Mutating an antibody Fv against an antibiotic biosynthesis monooxygenase

A proline marked this site on the target, an antibiotic biosynthesis monooxygenase from Alphaproteobacteria. It sat in a short loop between a helix and a strand, offering a small nonpolar surface among charged neighbours.

Target sequence: MIIVNGKIETGTAEDIERVSAALRARMERTRQEPGCIDYSFAIEVGAPNVMHVLEKWESEDALNTHLQVPDEAFSQAIATANVKSASIIAYTATGERVLR

Starting Fv: VH: QVQLTESGPGLVAPSQSLSITCTVSGFSLTDYFVHWVRQPPGKGLEWLVVIYQIGKAYYNSALKSRLSISKDNSKSQVFLKMNSLQTDDTAMYYCARGNTMEYWGQGTTLTVSS VL: DIELTQSPATLSVTPGDSVSLSCRASQSVRNKLHWYQQKSHESPRLLIKYASELASGIPSRFSGSGSGTDFTLSINSVETEDFGMYFCQQALFTKFTFGGGTKLEIK

Here is the predicted structure of the unmutated complex.
């Protein structure tokens, strides 16, 4: 199982708002890919120009397949978001347990 | 109008290999997943394989050693190959489109008999 | 691989009865569970997608509920054309799975 944590900083909160429809469409499409267990964008509390992407994939192979699927509409939209920094890291998880 | 049509040899001897074809119309294989599903007589549905629009495939684990899938986007055809046929491979074979399998072909019967 | 267990294997009912069919997954499939109807000598037909969303052209007497591991297909006031096989199917993982099916038959 693969967990992906991304942190993306834009110039302003309005940069994220401007692309929010594209982010929603990206989530809807990606959640339909086989092996996509979770996929979400979230705004950081107290930092409205910072967003996180939280992903869970069945396997590294499922994630790699996803990364090869083109999404021109999303790529074009994100190019307008004035991204200042981005850090997206995948982690291999050996299990999970329910805490709540 | 979306349509899928399966075709195959109908009757095959045990231990032989075969190819079954799904011909599609009303959509492009560059845009959709296509599945193969079989149903032995009087039994339930068994998922076999999916091929992604980019050509990546995932197989039923129990059958992976005997199955392969390929496609020709320009001919709108998906090919299922199956090796080492046995009598319990006798079934109706369907192709279906998409994440929710909302479009199915009519199926083609494969009988494996001496 | 994910196992889907459907129960009961057979339901014998009179037209007009309301029924529920169960599908249980060996691990969470979130809402990526679909329901199909198959009448004799026909291809499967999508009834419910994403656990609860009615497919196009399906009568409102059909409904779906559940998430995670426990799912239910409900038919309110069974009609004579509803007799046949019902299958659940998970689409969360790269390897798809069908349940064993429930036969809905006339009593």
């Amino acid at each position: 199982m693969i967990i992906v944590n991304g942190k993306i900083e834009t110039g302003t909160a309005e940069d994220i708002e401007r692309v929010s429809a594209a982010l929603r469409a990206r989530m809807e499409r990606t959640r339909q890919e086989p092996g996509c267990i979770d996929y979400s964008f979230a705004i950081e509390v107290g930092a409205p120009n910072v967003m996180h992407v939280l992903e869970k994939w069945e396997s590294e192979d499922a994630l790699n397949t996803h990364l090869q699927v083109p999404d021109e509409a999303f790529s074009q939209a994100i190019a307008t978001a004035n991204v200042k920094s981005a850090s997206i890291i995948a982690y291999t998880a050996t299990g999970e347990r329910v805490l709540r | 109008q979306v349509q899928l049509t399966e075709s195959g040899p109908g009757l095959v001897a045990p231990s032989q290999s075969l190819s079954i074809t799904c011909t599609v119309s009303g959509f492009s294989l560059t845009d959709y997943f296509v599945h193969w599903v079989r149903q032995p007589p009087g039994k339930g549905l068994e998922w076999l394989v999916v091929i992604y629009q980019i050509g990546k495939a995932y197989y039923n684990s129990a059958l992976k050693s005997r199955l392969s899938i390929s496609k020709d986007n320009s001919k709108s055809q998906v090919f299922l190959k199956m090796n080492s046929l046995q009598t319990d491979d006798t079934a109706m074979y369907y192709c279906a489109r998409g994440n929710t399998m909302e479009y199915w072909g009519q199926g083609t019967t494969l009988t494996v008999s001496s | 691989d994910i196992e889907l267990t459907q129960s009961p294997a057979t339901l014998s009912v009179t037209p007009g009865d309301s029924v529920s069919l169960s599908c249980r997954a060996s691990q969470s499939v979130r809402n990526k569970l679909h329901w199909y109807q198959q009448k004799s000598h026909e291809s499967p037909r999508l009834l419910i997608k994403y656990a609860s969303e009615l497919a196009s052209g399906i009568p409102s007497r059909f409904s779906g509920s559940g998430s995670g591991t426990d799912f239910t297909l409900s038919i309110n006031s069974v009609e004579t054309e509803d007799f046949g096989m019902y299958f659940c199917q998970q689409a969360l993982f790269t390897k798809f799975t069908f349940g064993g099916g429930t036969k809905l038959e006339i009593k």

All structures and outcomes here were computed, so the verdicts describe modelled interfaces that no experiment has checked. Binder residues carry H: or L: for heavy or light chain, and target residues, such as that proline, P34, have no prefix. Numbering is sequential along each chain, not Kabat. Each mutant was made from and compared with the working design, the best one up to that point, which at first was the starting Fv.

Mutant 1. L:L92W enlarged a CDR-L3 leucine that packed against I37 on the target's strand and made a backbone hydrogen bond with G35. Predicted affinity decreased sharply, and the mutation was dropped. No reliable binding pose emerged, so there were no new contacts to inspect. The indole may have been too bulky for the space beside I37.

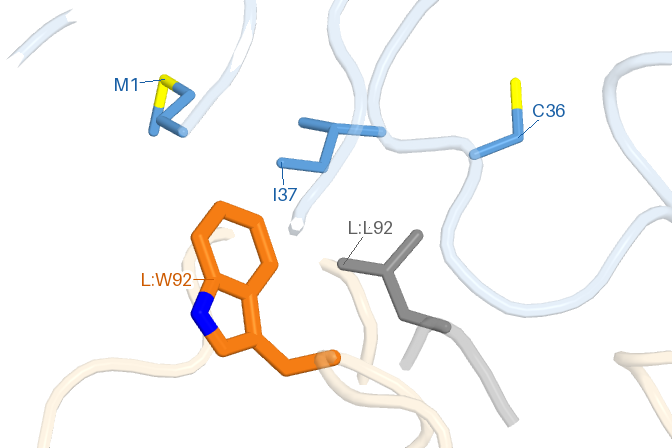
L:L92W near M1, C36 and I37, with the old side chain gray, the new one orange and target residues blue. Each close-up shows one of several predicted models, with close polar atoms joined by dashes; the description keeps to bonds found in a majority of the models.

Mutant 2. H:Y58R/L:R30V/L:T94G replaced polar contacts across the site. H:Y58 had hydrogen-bonded to D61 and T65, L:R30 had paired with D38 while lying near the like-charged K56, and L:T94 had touched P34 and hydrogen-bonded to E58. The mutant was expected to be a much weaker binder and was discarded. It could not be placed with confidence. Valine and glycine cannot make side-chain hydrogen bonds, but the blame could not be divided among the mutations.

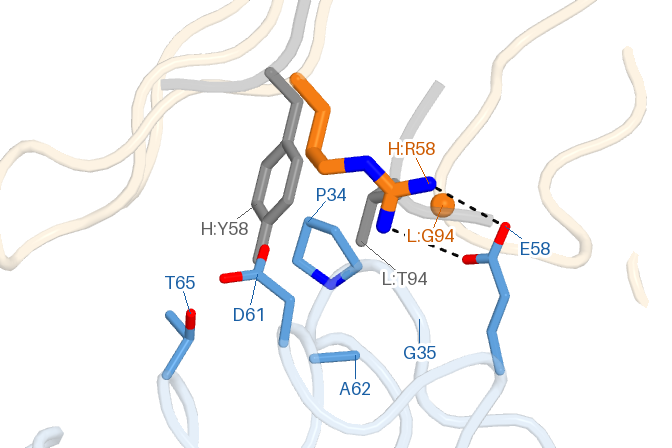
L:T94G and H:Y58R with P34, G35, E58, D61, A62 and T65.

Mutant 3. H:Y52L/L:L92R changed the leucine beside I37 and a CDR-H2 tyrosine that lay against P34 and T65, hydrogen-bonding to the proline's backbone. Predicted affinity was essentially unchanged, so the working design stayed. H:L52 kept only the P34 contact, L:R92 formed a salt bridge with E58, and L:R30 lost its bridge to D38. Gains and losses probably cancelled out.

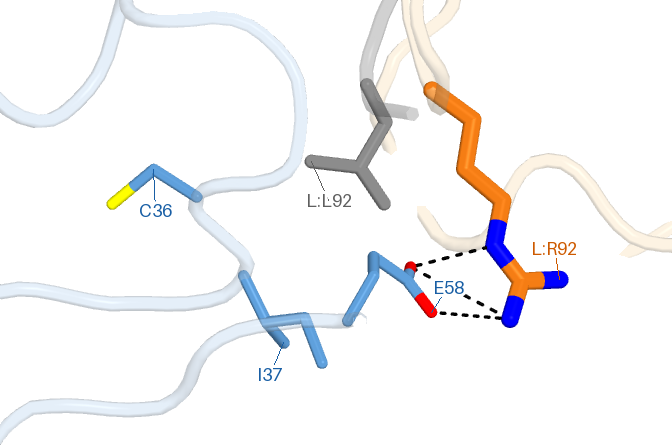
L:L92R beside C36, I37 and E58.

Mutant 4. H:Y52E/L:L92R again replaced the tyrosine on P34 and the leucine on I37. This pair was computed to be strongly unfavorable and was rejected. No dependable pose was found. The only difference from mutant 3 was glutamate instead of leucine at H:52, which suggested that a carboxylate was a poor partner for the proline ring, especially on such an acidic surface.

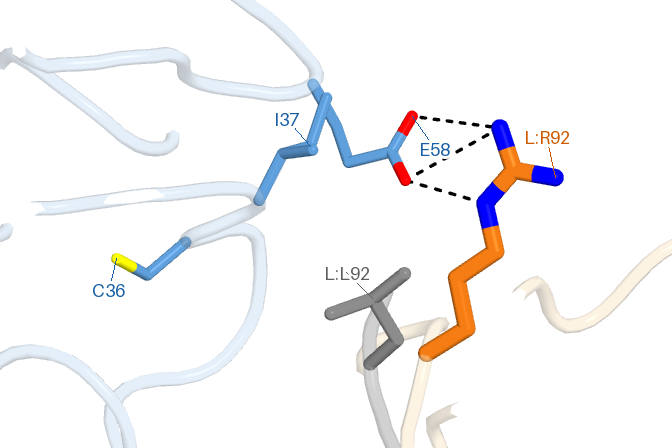
L:L92R shown with C36, I37 and E58.

Mutant 5. H:Y52S alone swapped the ring that covered P34 and T65 for a small polar group. It was expected to reduce affinity greatly and was not kept. The model gave no settled pose. Serine retains a hydroxyl but has little reach or nonpolar surface, so this position seemed to need hydrophobic bulk.

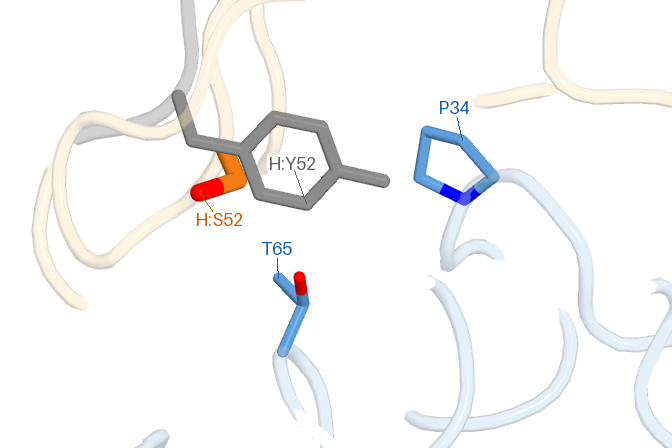
H:Y52S next to P34 and T65.

Mutant 6. H:N99F/L:F93N altered both CDR3 loops, where H:N99 had rested against Q32 and L:F93 against I37 and E58. Predicted affinity fell steeply, and the pair was set aside. With the pose uncertain, crowding at Q32 and lost packing on the light-chain side were both plausible explanations.

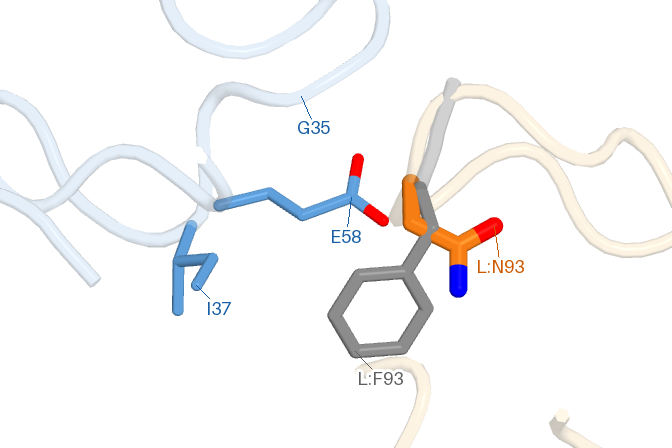
L:F93N with G35, I37 and E58.

Mutant 7. L:Y50F/L:L92S took the hydroxyl off a CDR-L2 tyrosine that only grazed Q32 and shrank the leucine on I37. The result was expected to be a far weaker binder and went no further. It lacked a trustworthy pose. Losing nonpolar cover for I37 seemed the likelier cause, though neither mutation was tried alone.

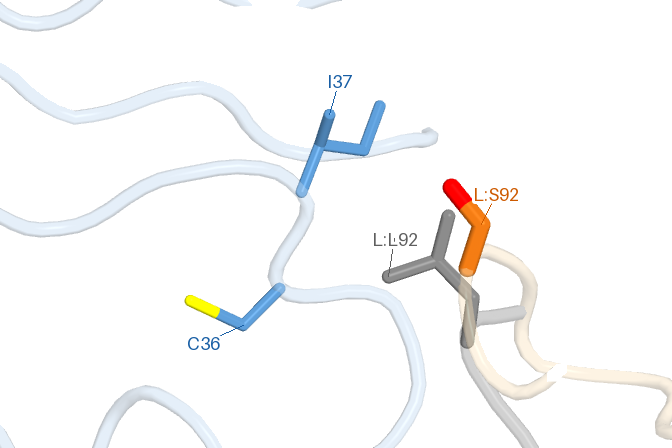
L:L92S near C36 and I37.

Mutant 8. L:K32I replaced a CDR-L1 lysine that hydrogen-bonded to the backbone of R31, near the end of a target helix. The mutation was computed to be highly unfavorable, leaving the working design as it was. No convincing pose formed. Isoleucine cannot donate that bond, and it also removed a positive charge that probably suited the acidic site.

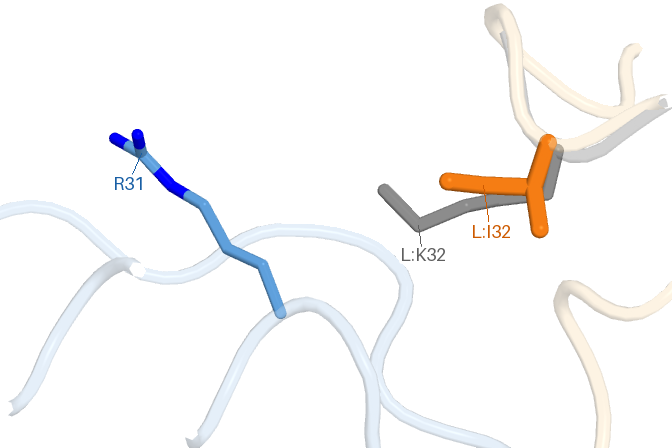
L:K32I near R31, with the mutant laid onto the earlier design's pose.

Mutant 9. L:L92R/L:F96K put positive charges in place of the leucine on I37 and a phenylalanine that packed against P34. A large decrease in affinity was predicted, and the mutant was discarded. Its placement was unreliable. Since L:L92R had been tolerated in mutant 3, albeit with another partner, suspicion fell on burying a lysine near the proline.

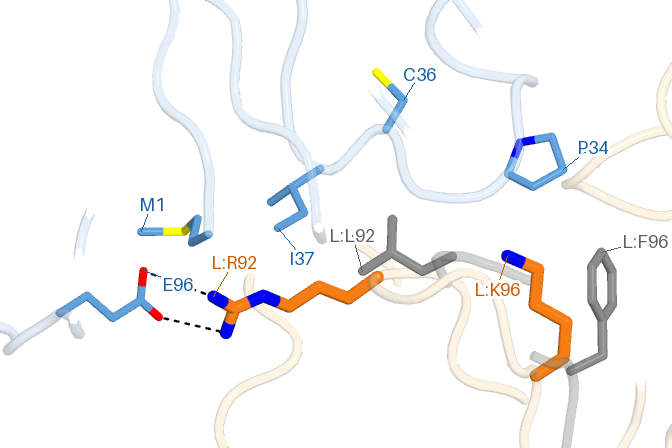
L:L92R and L:F96K with M1, P34, C36, I37 and E96.

Mutant 10. H:F33V/H:Y52W changed a CDR-H1 phenylalanine on P34 together with the tyrosine on P34 and T65. Predicted affinity increased, and this became the working design. H:V33 still touched P34, H:V50 joined it, and H:W52 spread across E33, P34, T65, H66 and V69. That broader packing apparently outweighed the loss of several polar contacts, including the L:R30 bridge to D38. The smaller valine may have made room for the indole.

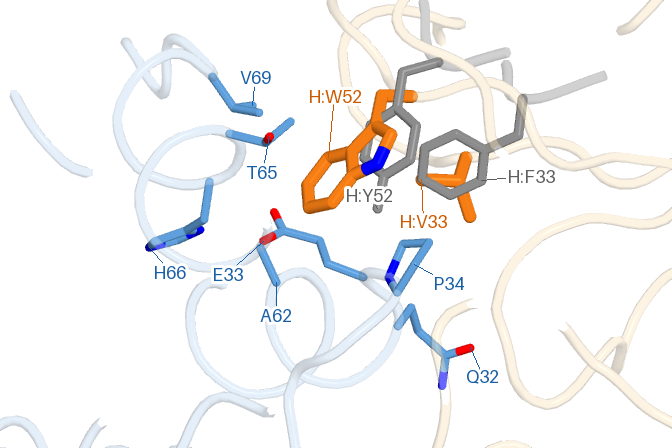
H:Y52W and H:F33V among Q32, E33, P34, A62, T65, H66 and V69.

Mutant 11. H:Y58H shortened a CDR-H2 residue that by then lay against P34 and hydrogen-bonded to D61. The mutation was expected to enhance affinity and was carried forward. H:H58 only brushed those residues, while L:T94 gained packing against E58. The contacts did not really explain the improvement.

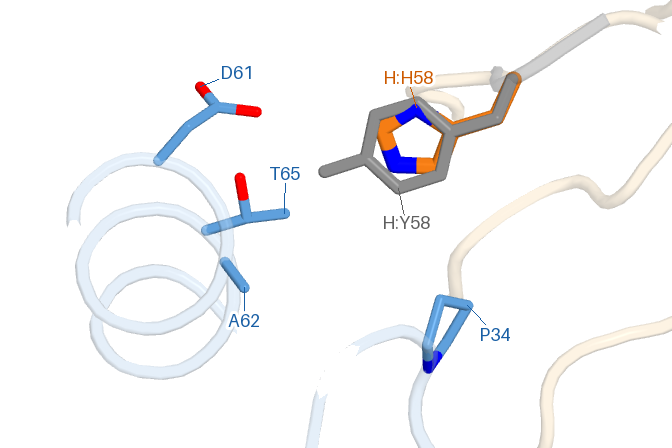
H:Y58H with P34, D61, A62 and T65.

Mutant 12. L:L92A/L:F93R trimmed the leucine on I37 and replaced a phenylalanine that now only skimmed G35 and E58. The mutant was expected to be a weaker binder and was not adopted. L:R93 packed against E58 and L:K32 gained a salt bridge with D38, but L:A92 no longer reached I37. That lost hydrophobic contact may have cost more than the rest gained.

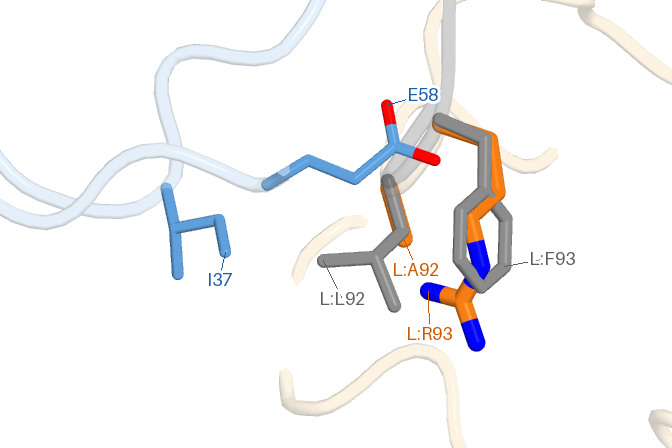
L:F93R and L:L92A beside I37 and E58.

Mutant 13. H:D31R/L:F93R/L:F96L changed a CDR-H1 aspartate resting on R29, the phenylalanine near G35 and E58, and the one on P34. The combination was computed to be favorable and became the working design. H:R31 formed a salt bridge with D71, despite lying against the like-charged R29. L:R93 again packed on E58, L:K32 paired with D38, and L:T94 hydrogen-bonded to E58. L:L96 had no lasting target contact, so a ring there was evidently dispensable. Added positive charge may have helped, but no single mutation could be credited.

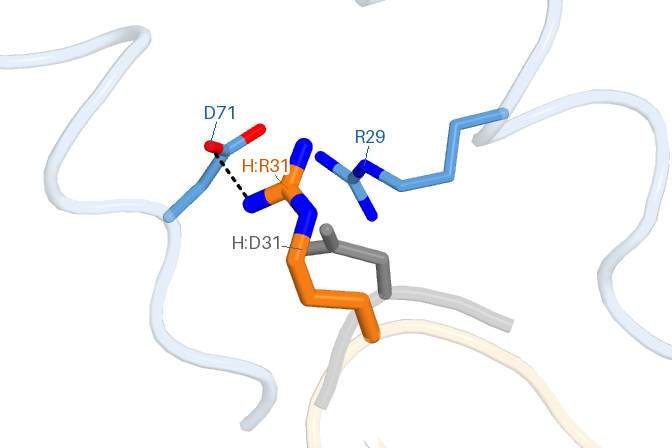
H:D31R with R29 and D71.

Mutant 14. H:R31I/L:A91S replaced the new arginine between R29 and D71, along with a CDR-L3 alanine that made no consistent target contact. Predicted affinity rose, and both mutations were kept. H:I31 packed against R29 with neither the repulsion nor the D71 bridge, and H:N99 regained a hydrogen bond to the E33 backbone. Isoleucine may have suited the aliphatic stem of R29, although an indirect effect of L:S91, still out of contact, could not be excluded.

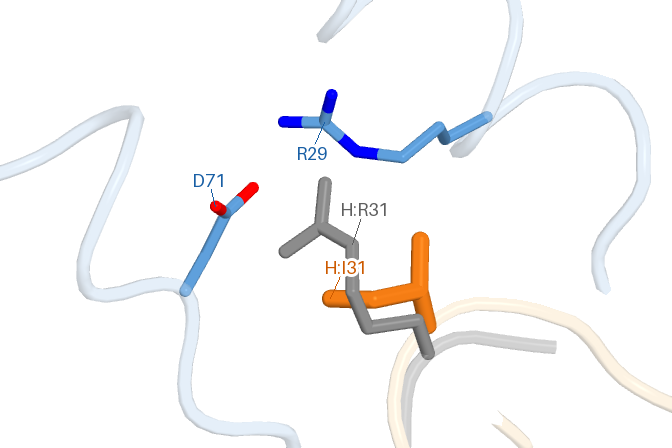
H:R31I near R29 and D71.

Mutant 15. H:V33I/L:L92Y enlarged the valine on P34 and the leucine on I37. The pair was expected to reduce affinity substantially and was rejected. Both new residues kept those contacts, and L:Y92 added a hydrogen bond to E96, but H:W52 lost its packing on E33, H66 and V69. Either larger side chain could have nudged the tryptophan out of place.

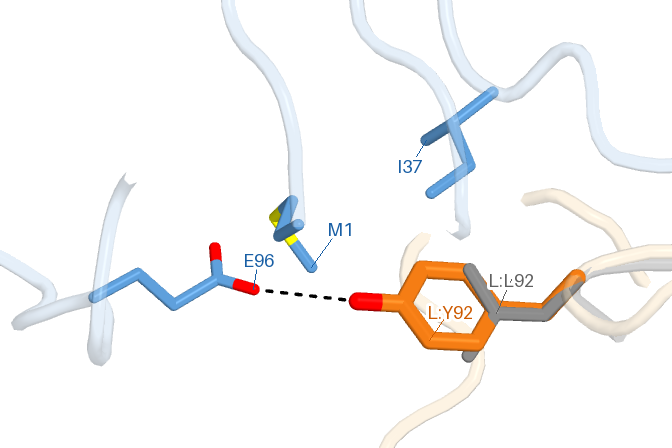
L:L92Y with M1, I37 and E96.

Mutant 16. H:Y32D put a carboxylate where a CDR-H1 tyrosine had lain against R29. Predicted affinity decreased heavily, so the tyrosine stayed. Rather than pairing with the arginine, H:D32 made no stable contact. The whole pose shifted, pulling H:I31 off R29 and both H:V33 and H:V50 off P34. The ring had probably helped seat the heavy chain in a way that an opposite charge could not.

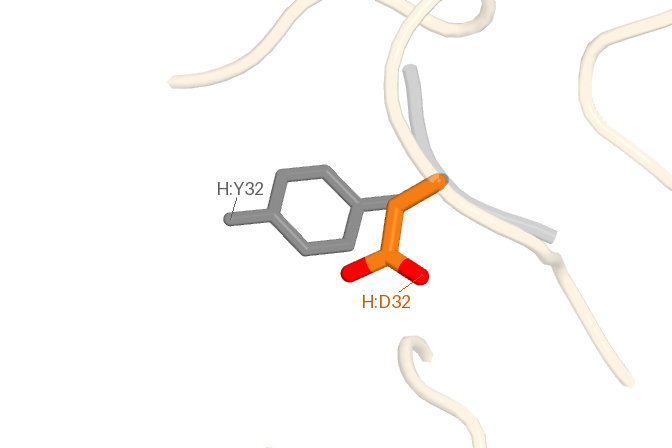
H:Y32D, with the old binder laid onto the new pose and no target residue close enough to draw.

Mutant 17. H:G98M added a long side chain at a CDR-H3 glycine that made only glancing contact with Q32. This was computed to be very unfavorable and was dropped. H:M98 reached R29 and Q32, yet H:W52 again came away from E33, H66 and V69. The methionine seemed to act as a wedge, gaining local contacts at the expense of packing elsewhere.

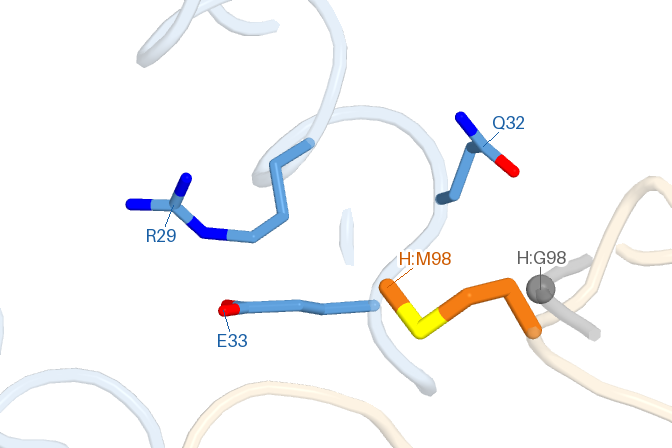
H:G98M with R29, Q32 and E33.

Mutant 18. H:W52Y restored the original tyrosine where tryptophan spanned E33, P34, T65, H66 and V69. The mutant was expected to be a weaker binder, and tryptophan was retained. H:Y52 reached only P34 and T65, and H:K56 lost its packing on T65. This single reversion supported the idea that the larger ring had contributed to the gain in mutant 10.

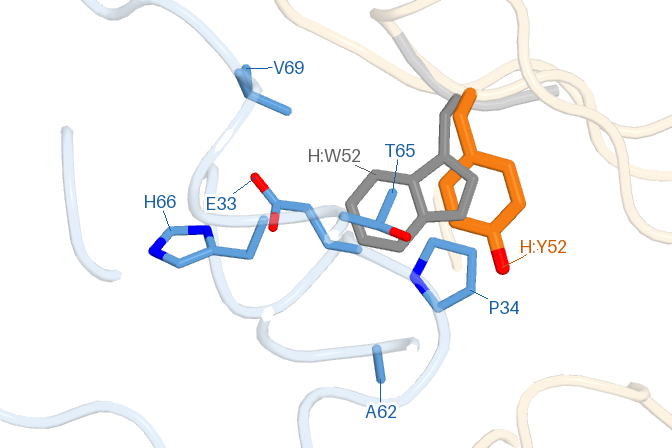
H:W52Y among E33, P34, A62, T65, H66 and V69.

The best design overall was mutant 14, which differed from the start by H:D31I/H:F33V/H:Y52W/H:Y58H/L:A91S/L:F93R/L:F96L. Its interface was modelled with confidence, and it was predicted to be a much stronger binder than the starting Fv.

Final Fv: VH: QVQLTESGPGLVAPSQSLSITCTVSGFSLTIYVVHWVRQPPGKGLEWLVVIWQIGKAHYNSALKSRLSISKDNSKSQVFLKMNSLQTDDTAMYYCARGNTMEYWGQGTTLTVSS VL: DIELTQSPATLSVTPGDSVSLSCRASQSVRNKLHWYQQKSHESPRLLIKYASELASGIPSRFSGSGSGTDFTLSINSVETEDFGMYFCQQSLRTKLTFGGGTKLEIK

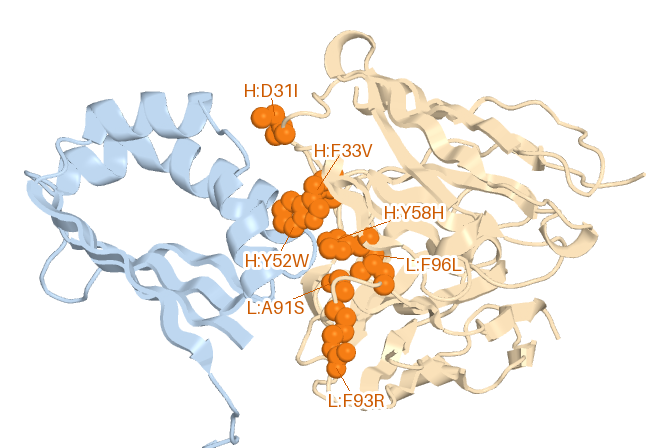
The final complex, with the target pale blue, the binder pale orange and side chains that differ from the start as orange spheres.

For this target, the predictions favored nonpolar cover over P34 and the adjacent T65, H66 and V69. Tryptophan at H:52 supplied it best, flanked by valines at H:33 and H:50. R29 was best met by packing, from tyrosine at H:32 and probably isoleucine at H:31. The polar H:N99 and H:T100 hydrogen-bonded to Q32, and a medium-sized leucine at L:92 covered I37.

Around that core, the favored design answered the target's acids with basic or hydrogen-bonding side chains: H:K56 at D61, L:K32 at D38, L:R30 at E96, and L:R93 and L:T94 at E58.

The predictions argued against a small polar or acidic residue at H:52, aspartate at H:32, isoleucine in place of L:K32, and added bulk at H:98 or L:92. Less certainly, they disfavored shrinking L:92 or charging L:96. A new contact at the edge was a poor trade whenever it came with looser packing around the proline.